Engineer: The target is hydroxymyristoyl-ACP dehydratase from Desulfomicrobiaceae: MDLTITAASPSQVTARLSFSAHDPWVREHFPGSPLLPGSLVLAAVLHLAEHLAAQTWTVRRLRCHAPVPPGSYRLCVTQQQGGVRGMLVDGQDTPLVSAELVP

The starting nanobody, numbered sequentially along its chain, is: QVQLQESGGGLVQAGGSLRLSCAASGSTSGILAVGWYRQAPGKLRELVAAIYSRGVTEYADSVKGRFTISRDNAKNTVYLQMNSLKAEDTAVYYCNAFLLLGGRIDPYWGQGTQVTVSS

A model of the two together, with the target as the first chain:
Amino acid sequence: MDLTITAASPSQVTARLSFSAHDPWVREHFPGSPLLPGSLVLAAVLHLAEHLAAQTWTVRRLRCHAPVPPGSYRLCVTQQQGGVRGMLVDGQDTPLVSAELVP
Amino acid sequence: QVQLQESGGGLVQAGGSLRLSCAASGSTSGILAVGWYRQAPGKLRELVAAIYSRGVTEYADSVKGRFTISRDNAKNTVYLQMNSLKAEDTAVYYCNAFLLLGGRIDPYWGQGTQVTVSS
């Protein structure tokens, strides 16, 4: 899976996240169902959150709102009141996965 | 670029305990997460527990309160402490790592270790 930071500010980091049905980590996690794992999204969110704050987080919530098939997506990690929020969205900004991290 | 070696599996009576170890070697600096997955015969592989950067943890609901994932950074080793074992915990347990290198995240898997819980 490709993860490329496309924008960064003191309060937000945005990255492009892309994968194909043939990517080894997608096939190895869910053979016959090439969907993006929530654990992989969380790992990416935590990696981007390092650009906002160097601290330990508690995962308050991780929600998969819709399946994430192979394609290209935008991952936004934003500072919010009391923590950080990660949002994986499609090309129409439809929320697919959300993560809420608190100190 | 990363090799994972599981150990600590075996046969245990229901109510007993086991501790699994996953030792990582090679280029470990880009590891974003280490997870334990399990697969029973005829079942899909499922996440059991994961440990992320800065010690963030995640557990499957079926193991919360019974299993604990931890990390020893000096030994590049992740542990799964399994207490109050049930017959339903019988499976092959696999260690997995997500490694970020060169703008890609790739998986690495161990060979698996069998856990068998007898009544």

Analyst: All structures and binding effects here are computed, and would need experiments to confirm them.

Engineer: Can I order Tyr52→Met with Phe98→Gln without losing binding?

Analyst: No, predicted binding drops sharply, with no reliable pose. In CDR2, Tyr52 rests on target Ser39, Leu42, Ala43 and Leu46; in CDR3, Phe98 covers target His29, Ser39 and Leu40. Losing both rings probably strips this largely nonpolar patch of cover.

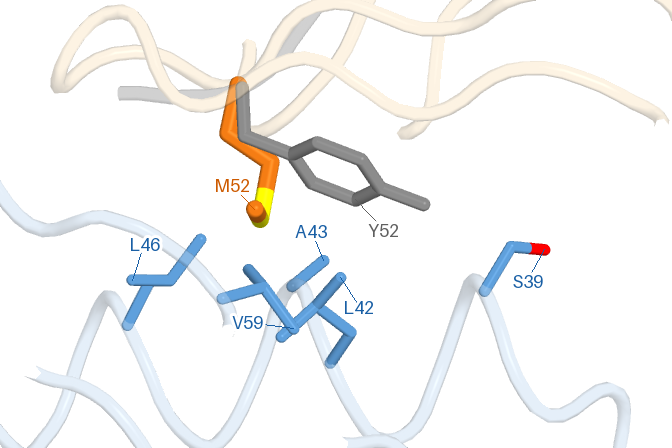
Tyr52→Met on the earlier pose near target Ser39, Leu42, Ala43 and Leu46, with the old side chain gray, the new orange and the target blue. Here and below, any dashes link polar atoms that lie close in one sampled model; the text follows the consensus of the predictions, so the two can differ.

Engineer: Does Arg54→Asn with Val56→Ile, both in CDR2, improve affinity?

Analyst: No, modelled affinity falls steeply and the placement becomes uncertain. Arg54 forms a salt bridge with target Glu50 and hydrogen-bonds to target Gln55's backbone, while Val56 meets target Leu46 and Trp57. Short, neutral asparagine cannot keep that bridge, though either mutation could contribute.

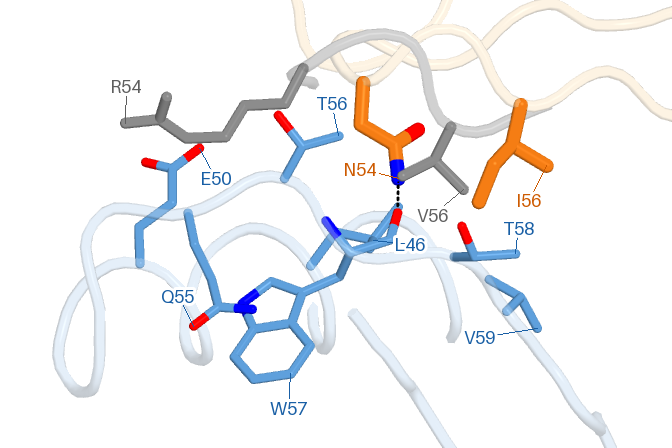
Arg54→Asn and Val56→Ile near target Leu46, Glu50, Gln55 and Trp57.

Engineer: Does Tyr52→Arg outperform the running best, still our starting design?

Analyst: No, it is predicted to do far worse, with no convincing complex. Replacing the ring with a charged chain probably suits target Leu42, Ala43 and Leu46 poorly, since they offer no countercharge.

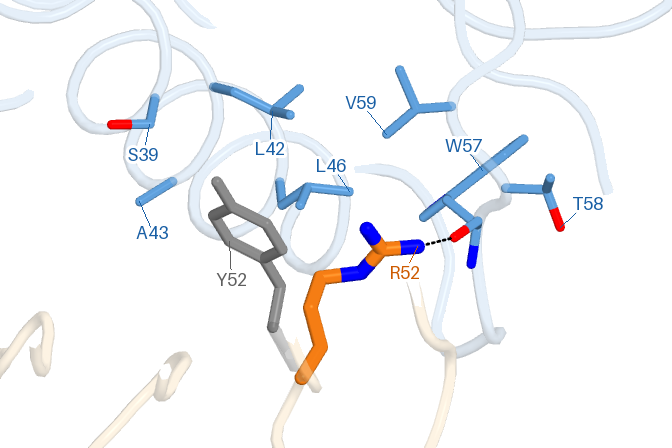
Tyr52→Arg near target Leu42, Ala43 and Leu46.

Engineer: With Arg54→Met and Glu58→Asp in CDR2, is the binder less sticky?

Analyst: Yes, less sticky in the prediction. Met54 keeps only target Gln55, losing the Glu50 bridge, and a new hydrogen bond from binder Ser53 to Glu50 apparently cannot compensate. Shorter Asp58 also gives up Glu58's faint contact with target Ser39, Leu42 and Leu62.

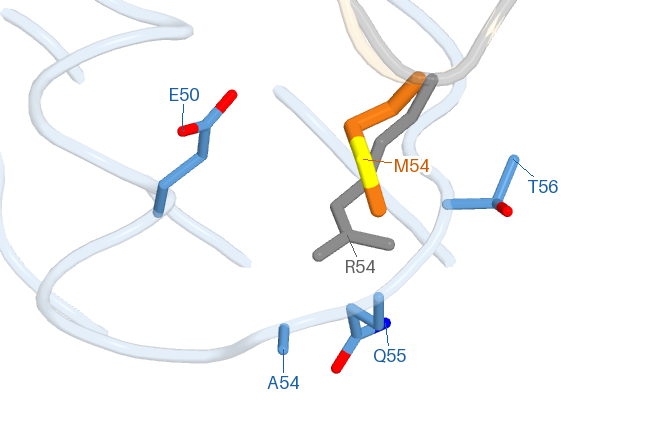
Arg54→Met near target Glu50, Ala54, Gln55 and Thr56.

Engineer: Is Phe98→Leu with Pro107→Leu, in CDR3, safe to order?

Analyst: No, binding likely drops. Leu98 keeps target Leu40 but loses His29 and Ser39. Leu107 stays on target Trp25 and trades Pro24 for Leu40. Reduced coverage or loss of proline's stiffness could explain it.

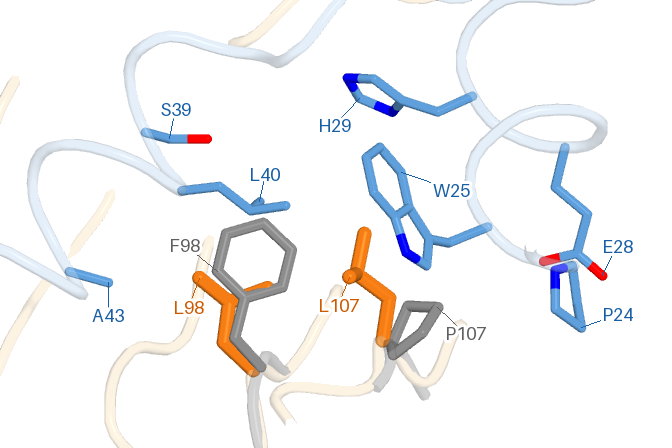
Phe98→Leu and Pro107→Leu near target Trp25, His29, Ser39 and Leu40.

Engineer: Does Arg54→Glu raise affinity?

Analyst: No, computed affinity drops greatly, and no dependable pose emerges. Reversing the charge probably turns attraction to target Glu50 into repulsion.

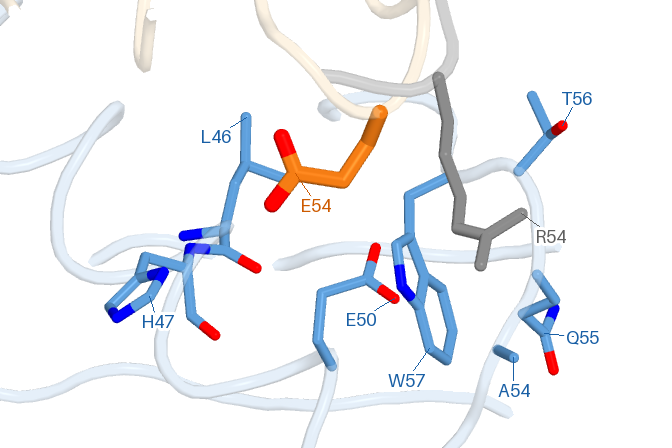
Arg54→Glu on the earlier pose near target Glu50, Gln55 and Thr56.

Engineer: Does Phe98→Arg with Gly103→Tyr, in CDR3, beat the running best?

Analyst: No, it is predicted to fall far behind, without a settled pose. Arginine would bring charge against target Leu40, and tyrosine adds bulk where Gly103 pairs its backbone with target Leu3. Their effects cannot be separated here.

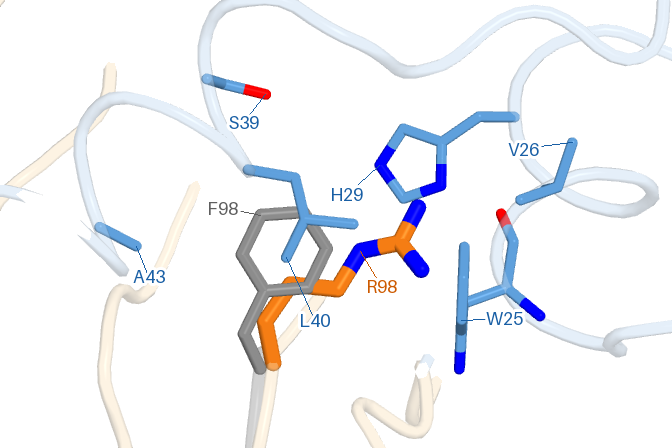
Phe98→Arg on the earlier pose near target His29, Ser39 and Leu40.

Engineer: Does Val34→Met in CDR1 make it less sticky?

Analyst: No, it is modelled as stickier and becomes the running best. Neither side chain steadily touches the target, so the effect is presumably indirect. Binder Arg45 gains a hydrogen bond to target His29, Asp106 gains one to target Met1's backbone, and Ile105 reaches target Ala44. Binder Tyr37 and Leu100 lose packing against target His29 and His47, respectively.

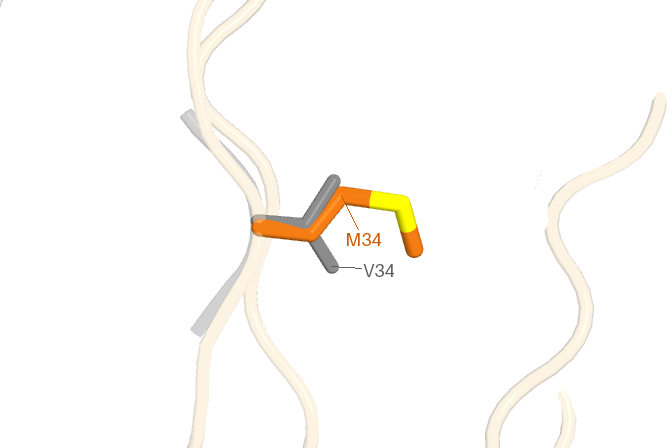
Val34→Met, with no target residue close enough to be drawn.

Engineer: Can I add Phe98→Val and Pro107→Trp without sacrificing binding?

Analyst: No, expect a large loss. Trp107 extends beyond target Trp25 to Phe30, Pro37 and Leu40, but small Val98 abandons target Ser39 and Ala43. Binder Ile105 also leaves target Leu40, and Asp106 loses its backbone partner. The extra bulk may displace the loop.

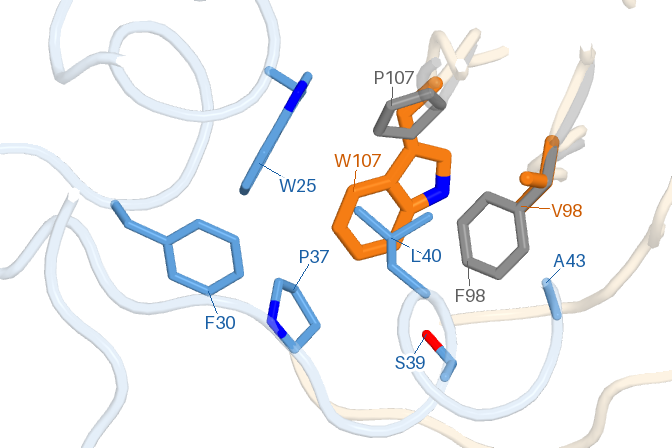
Pro107→Trp and Phe98→Val near target Trp25, Phe30, Pro37 and Leu40.

Engineer: Is affinity higher with Leu32→Phe in CDR1 plus Tyr52→Arg?

Analyst: No, predicted affinity is much lower, with no trustworthy placement. Leu32 normally leans on target His47. Arg52 already disrupted the model alone, so this says little about Phe32.

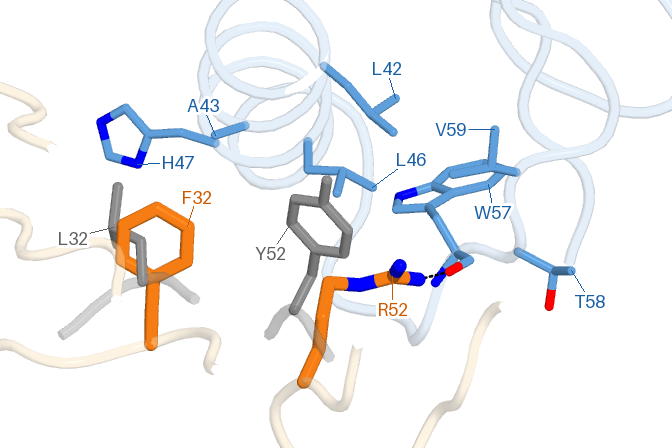
Tyr52→Arg and Leu32→Phe near target Leu42, Leu46 and His47.

Engineer: Does Thr57→Ser in CDR2 with Asp106→Asn in CDR3 outperform the running best?

Analyst: No, it underperforms heavily in the prediction. Ser57 loses only a glancing touch on target Val59, Asn106 keeps the hydrogen bond to target Met1, and binder Leu100 regains target His47. These contacts don't explain the drop.

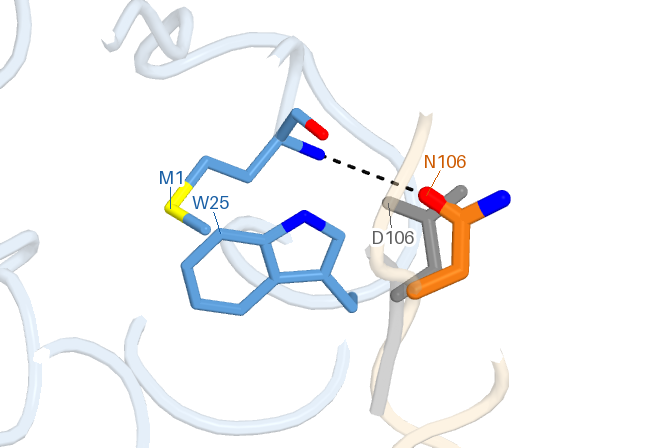
Asp106→Asn near target Met1 and Trp25.

Engineer: Do Gly30→Ser in CDR1 and Gly103→Arg reduce stickiness?

Analyst: No, predicted stickiness rises, and both join the running best. Arg103 keeps the backbone pairing with target Leu3, adding a salt bridge to target Asp2 and a hydrogen bond to Thr4. Elsewhere, binder Glu58 settles on target Leu42 and Leu32 leaves target His47. The charge pairing is a plausible cause, but Ser30, which has no steady contact, may contribute.

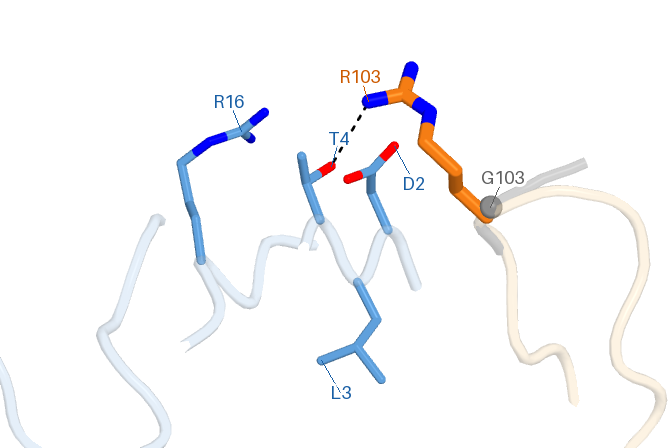
Gly103→Arg near target Asp2, Leu3 and Thr4.

Engineer: Can I order Val56→Ile alone and keep binding?

Analyst: No, binding likely weakens. Isoleucine touches the same target Leu46 and Trp57, so the contacts give no clear reason. Perhaps the extra carbon crowds a snug site.

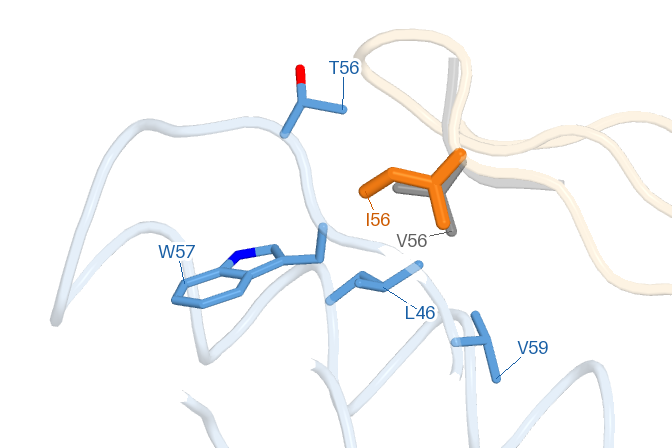
Val56→Ile near target Leu46 and Trp57.

Engineer: Does Val56→Leu with Ile105→Ser in CDR3 improve affinity?

Analyst: No, computed affinity collapses, leaving no credible pose. Ile105 pairs backbones with target Met1 and nestles against Met1, Leu40 and Ala44. Small, polar serine would leave that space unfilled, while Leu56 may crowd its own site.

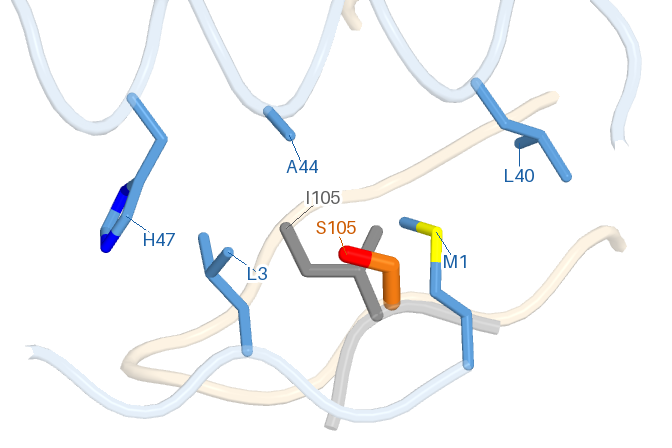
Ile105→Ser near target Met1, Leu40 and Ala44.

Engineer: Does Arg104→Trp in CDR3 beat the running best?

Analyst: No, it is predicted to trail by a wide margin. Tryptophan keeps contact with target Met1 and touches Asp2, but forfeits the salt bridge to target Asp23. A ring apparently cannot replace that charge.

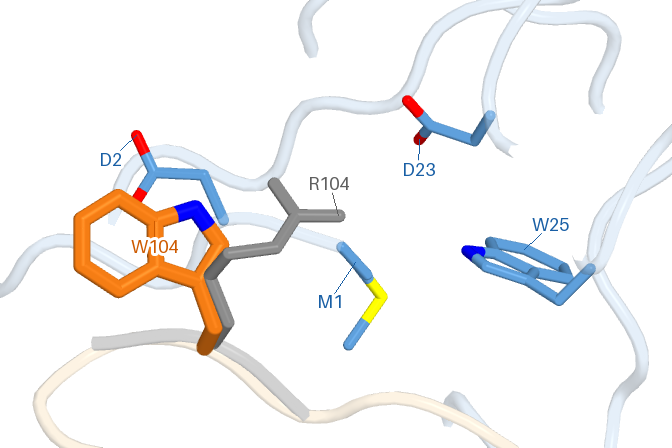
Arg104→Trp near target Met1, Asp2 and Asp23.

Engineer: Is Arg104→Leu less sticky than the running best?

Analyst: Yes, the model has it less sticky, though the loss is milder than with tryptophan. Leucine touches only target Asp2, and binder Trp109 leaves target Phe30. Both replacements lose the Asp23 bridge, suggesting that positive charge matters here.

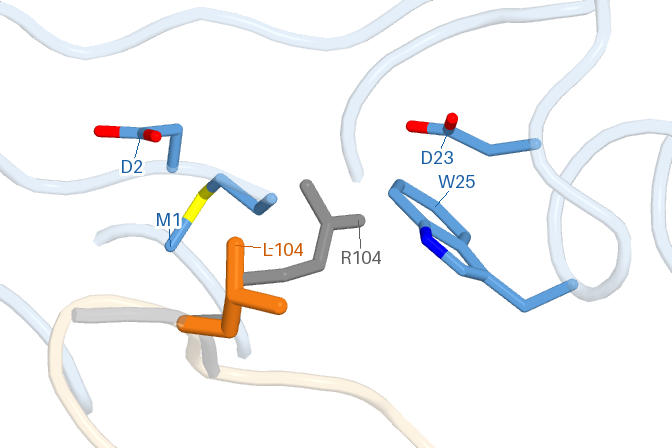
Arg104→Leu near target Met1, Asp2 and Asp23.

Engineer: Can I order Tyr52→Phe without losing binding?

Analyst: Yes, binding should hold about steady, though the running best keeps tyrosine. Phenylalanine loses a hydrogen bond to target Ser39's backbone but still covers Leu42, Ala43 and Leu46. The ring seems to matter more than the hydroxyl.

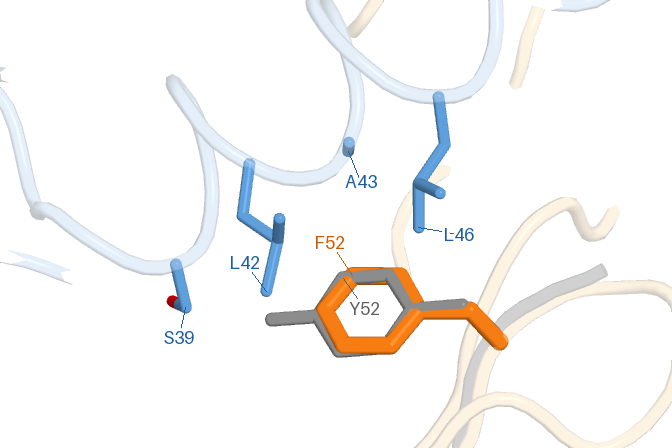
Tyr52→Phe near target Ser39, Leu42, Ala43 and Leu46.

Engineer: Does Val56→Thr with Glu58→Leu increase affinity?

Analyst: Yes, predicted affinity improves, and both are carried forward. Threonine, about valine's size, keeps target Leu46 and Trp57 and adds a hydrogen bond to Trp57's backbone. Leu58 spreads from target Leu42 to Ser39 and Leu62, plausibly suiting those leucines better than an acid does. Neither mutation is isolated, so neither gets sole credit.

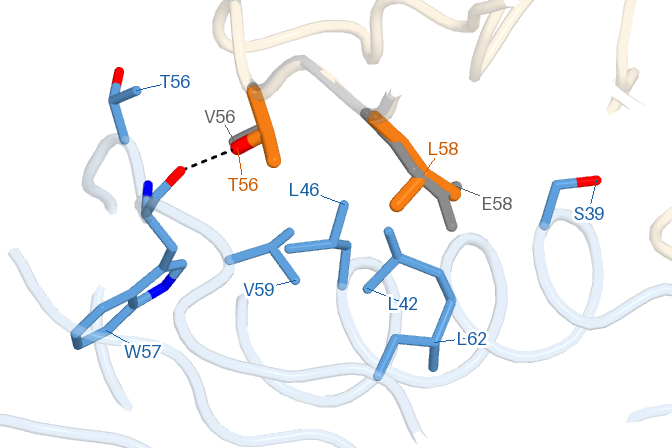
Val56→Thr and Glu58→Leu near target Leu42, Leu46, Trp57 and Leu62.

Engineer: Does Tyr52→Leu with Ile105→Ala outperform the running best?

Analyst: No, it is predicted to do much worse, with no well-defined complex. Both side chains shrink, probably leaving gaps over target Leu42 and Leu46 at one site, and Met1, Leu40 and Ala44 at the other.

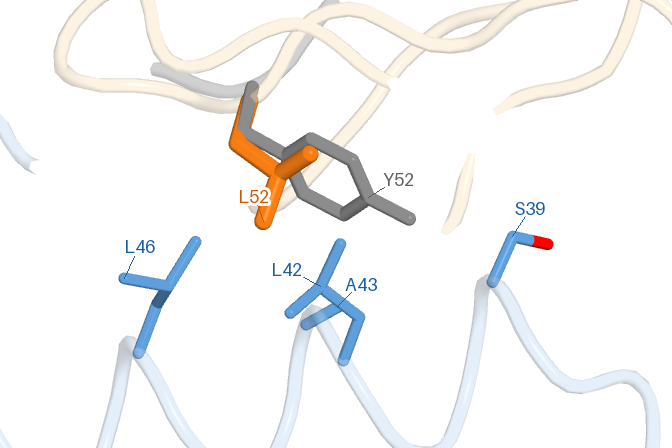
Tyr52→Leu near target Ser39, Leu42, Ala43 and Leu46.

Engineer: Which design comes out best overall?

Analyst: The one carrying Gly30→Ser, Val34→Met, Val56→Thr, Glu58→Leu and Gly103→Arg, predicted to bind far better than the start through a confidently modelled interface: QVQLQESGGGLVQAGGSLRLSCAASGSTSSILAMGWYRQAPGKLRELVAAIYSRGTTLYADSVKGRFTISRDNAKNTVYLQMNSLKAEDTAVYYCNAFLLLGRRIDPYWGQGTQVTVSS

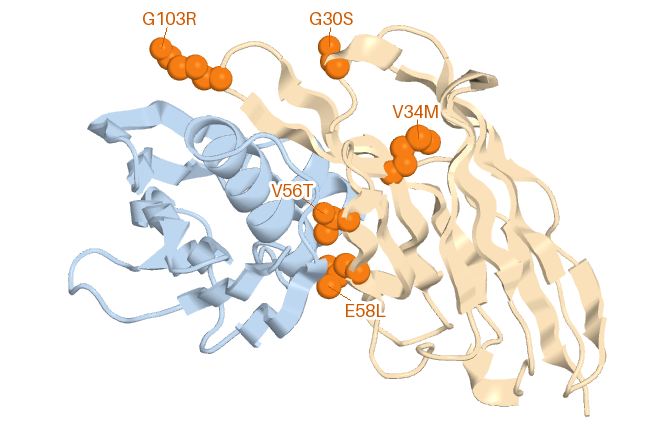
The final complex, with the target pale blue, the binder pale orange and the mutated side chains as orange spheres.

Engineer: What does this target want from a binder?

Analyst: The predictions favor nonpolar cover over the target helix spanning Ser39 to Leu46: an aromatic ring at binder 52, plus Phe98, Ile105 and Leu58, although those three change only alongside other mutations. Binder 56 seems best kept compact, with threonine also bonding to the target's backbone.

Around that core, they favor arginines at binder 54 and 104, facing target Glu50 and Asp23, and CDR3 backbone pairing with target Met1 and Leu3. Arg103 fits too, although its Asp2 bridge does not persist in the final model. Met34 appears to help indirectly.

They disfavor charge at binder 52, an acid at 54, nonpolar replacements at 104 and extra bulk at 56. Every mutant that replaces Phe98, Ile105 or Pro107 also loses predicted binding, so those are best retained.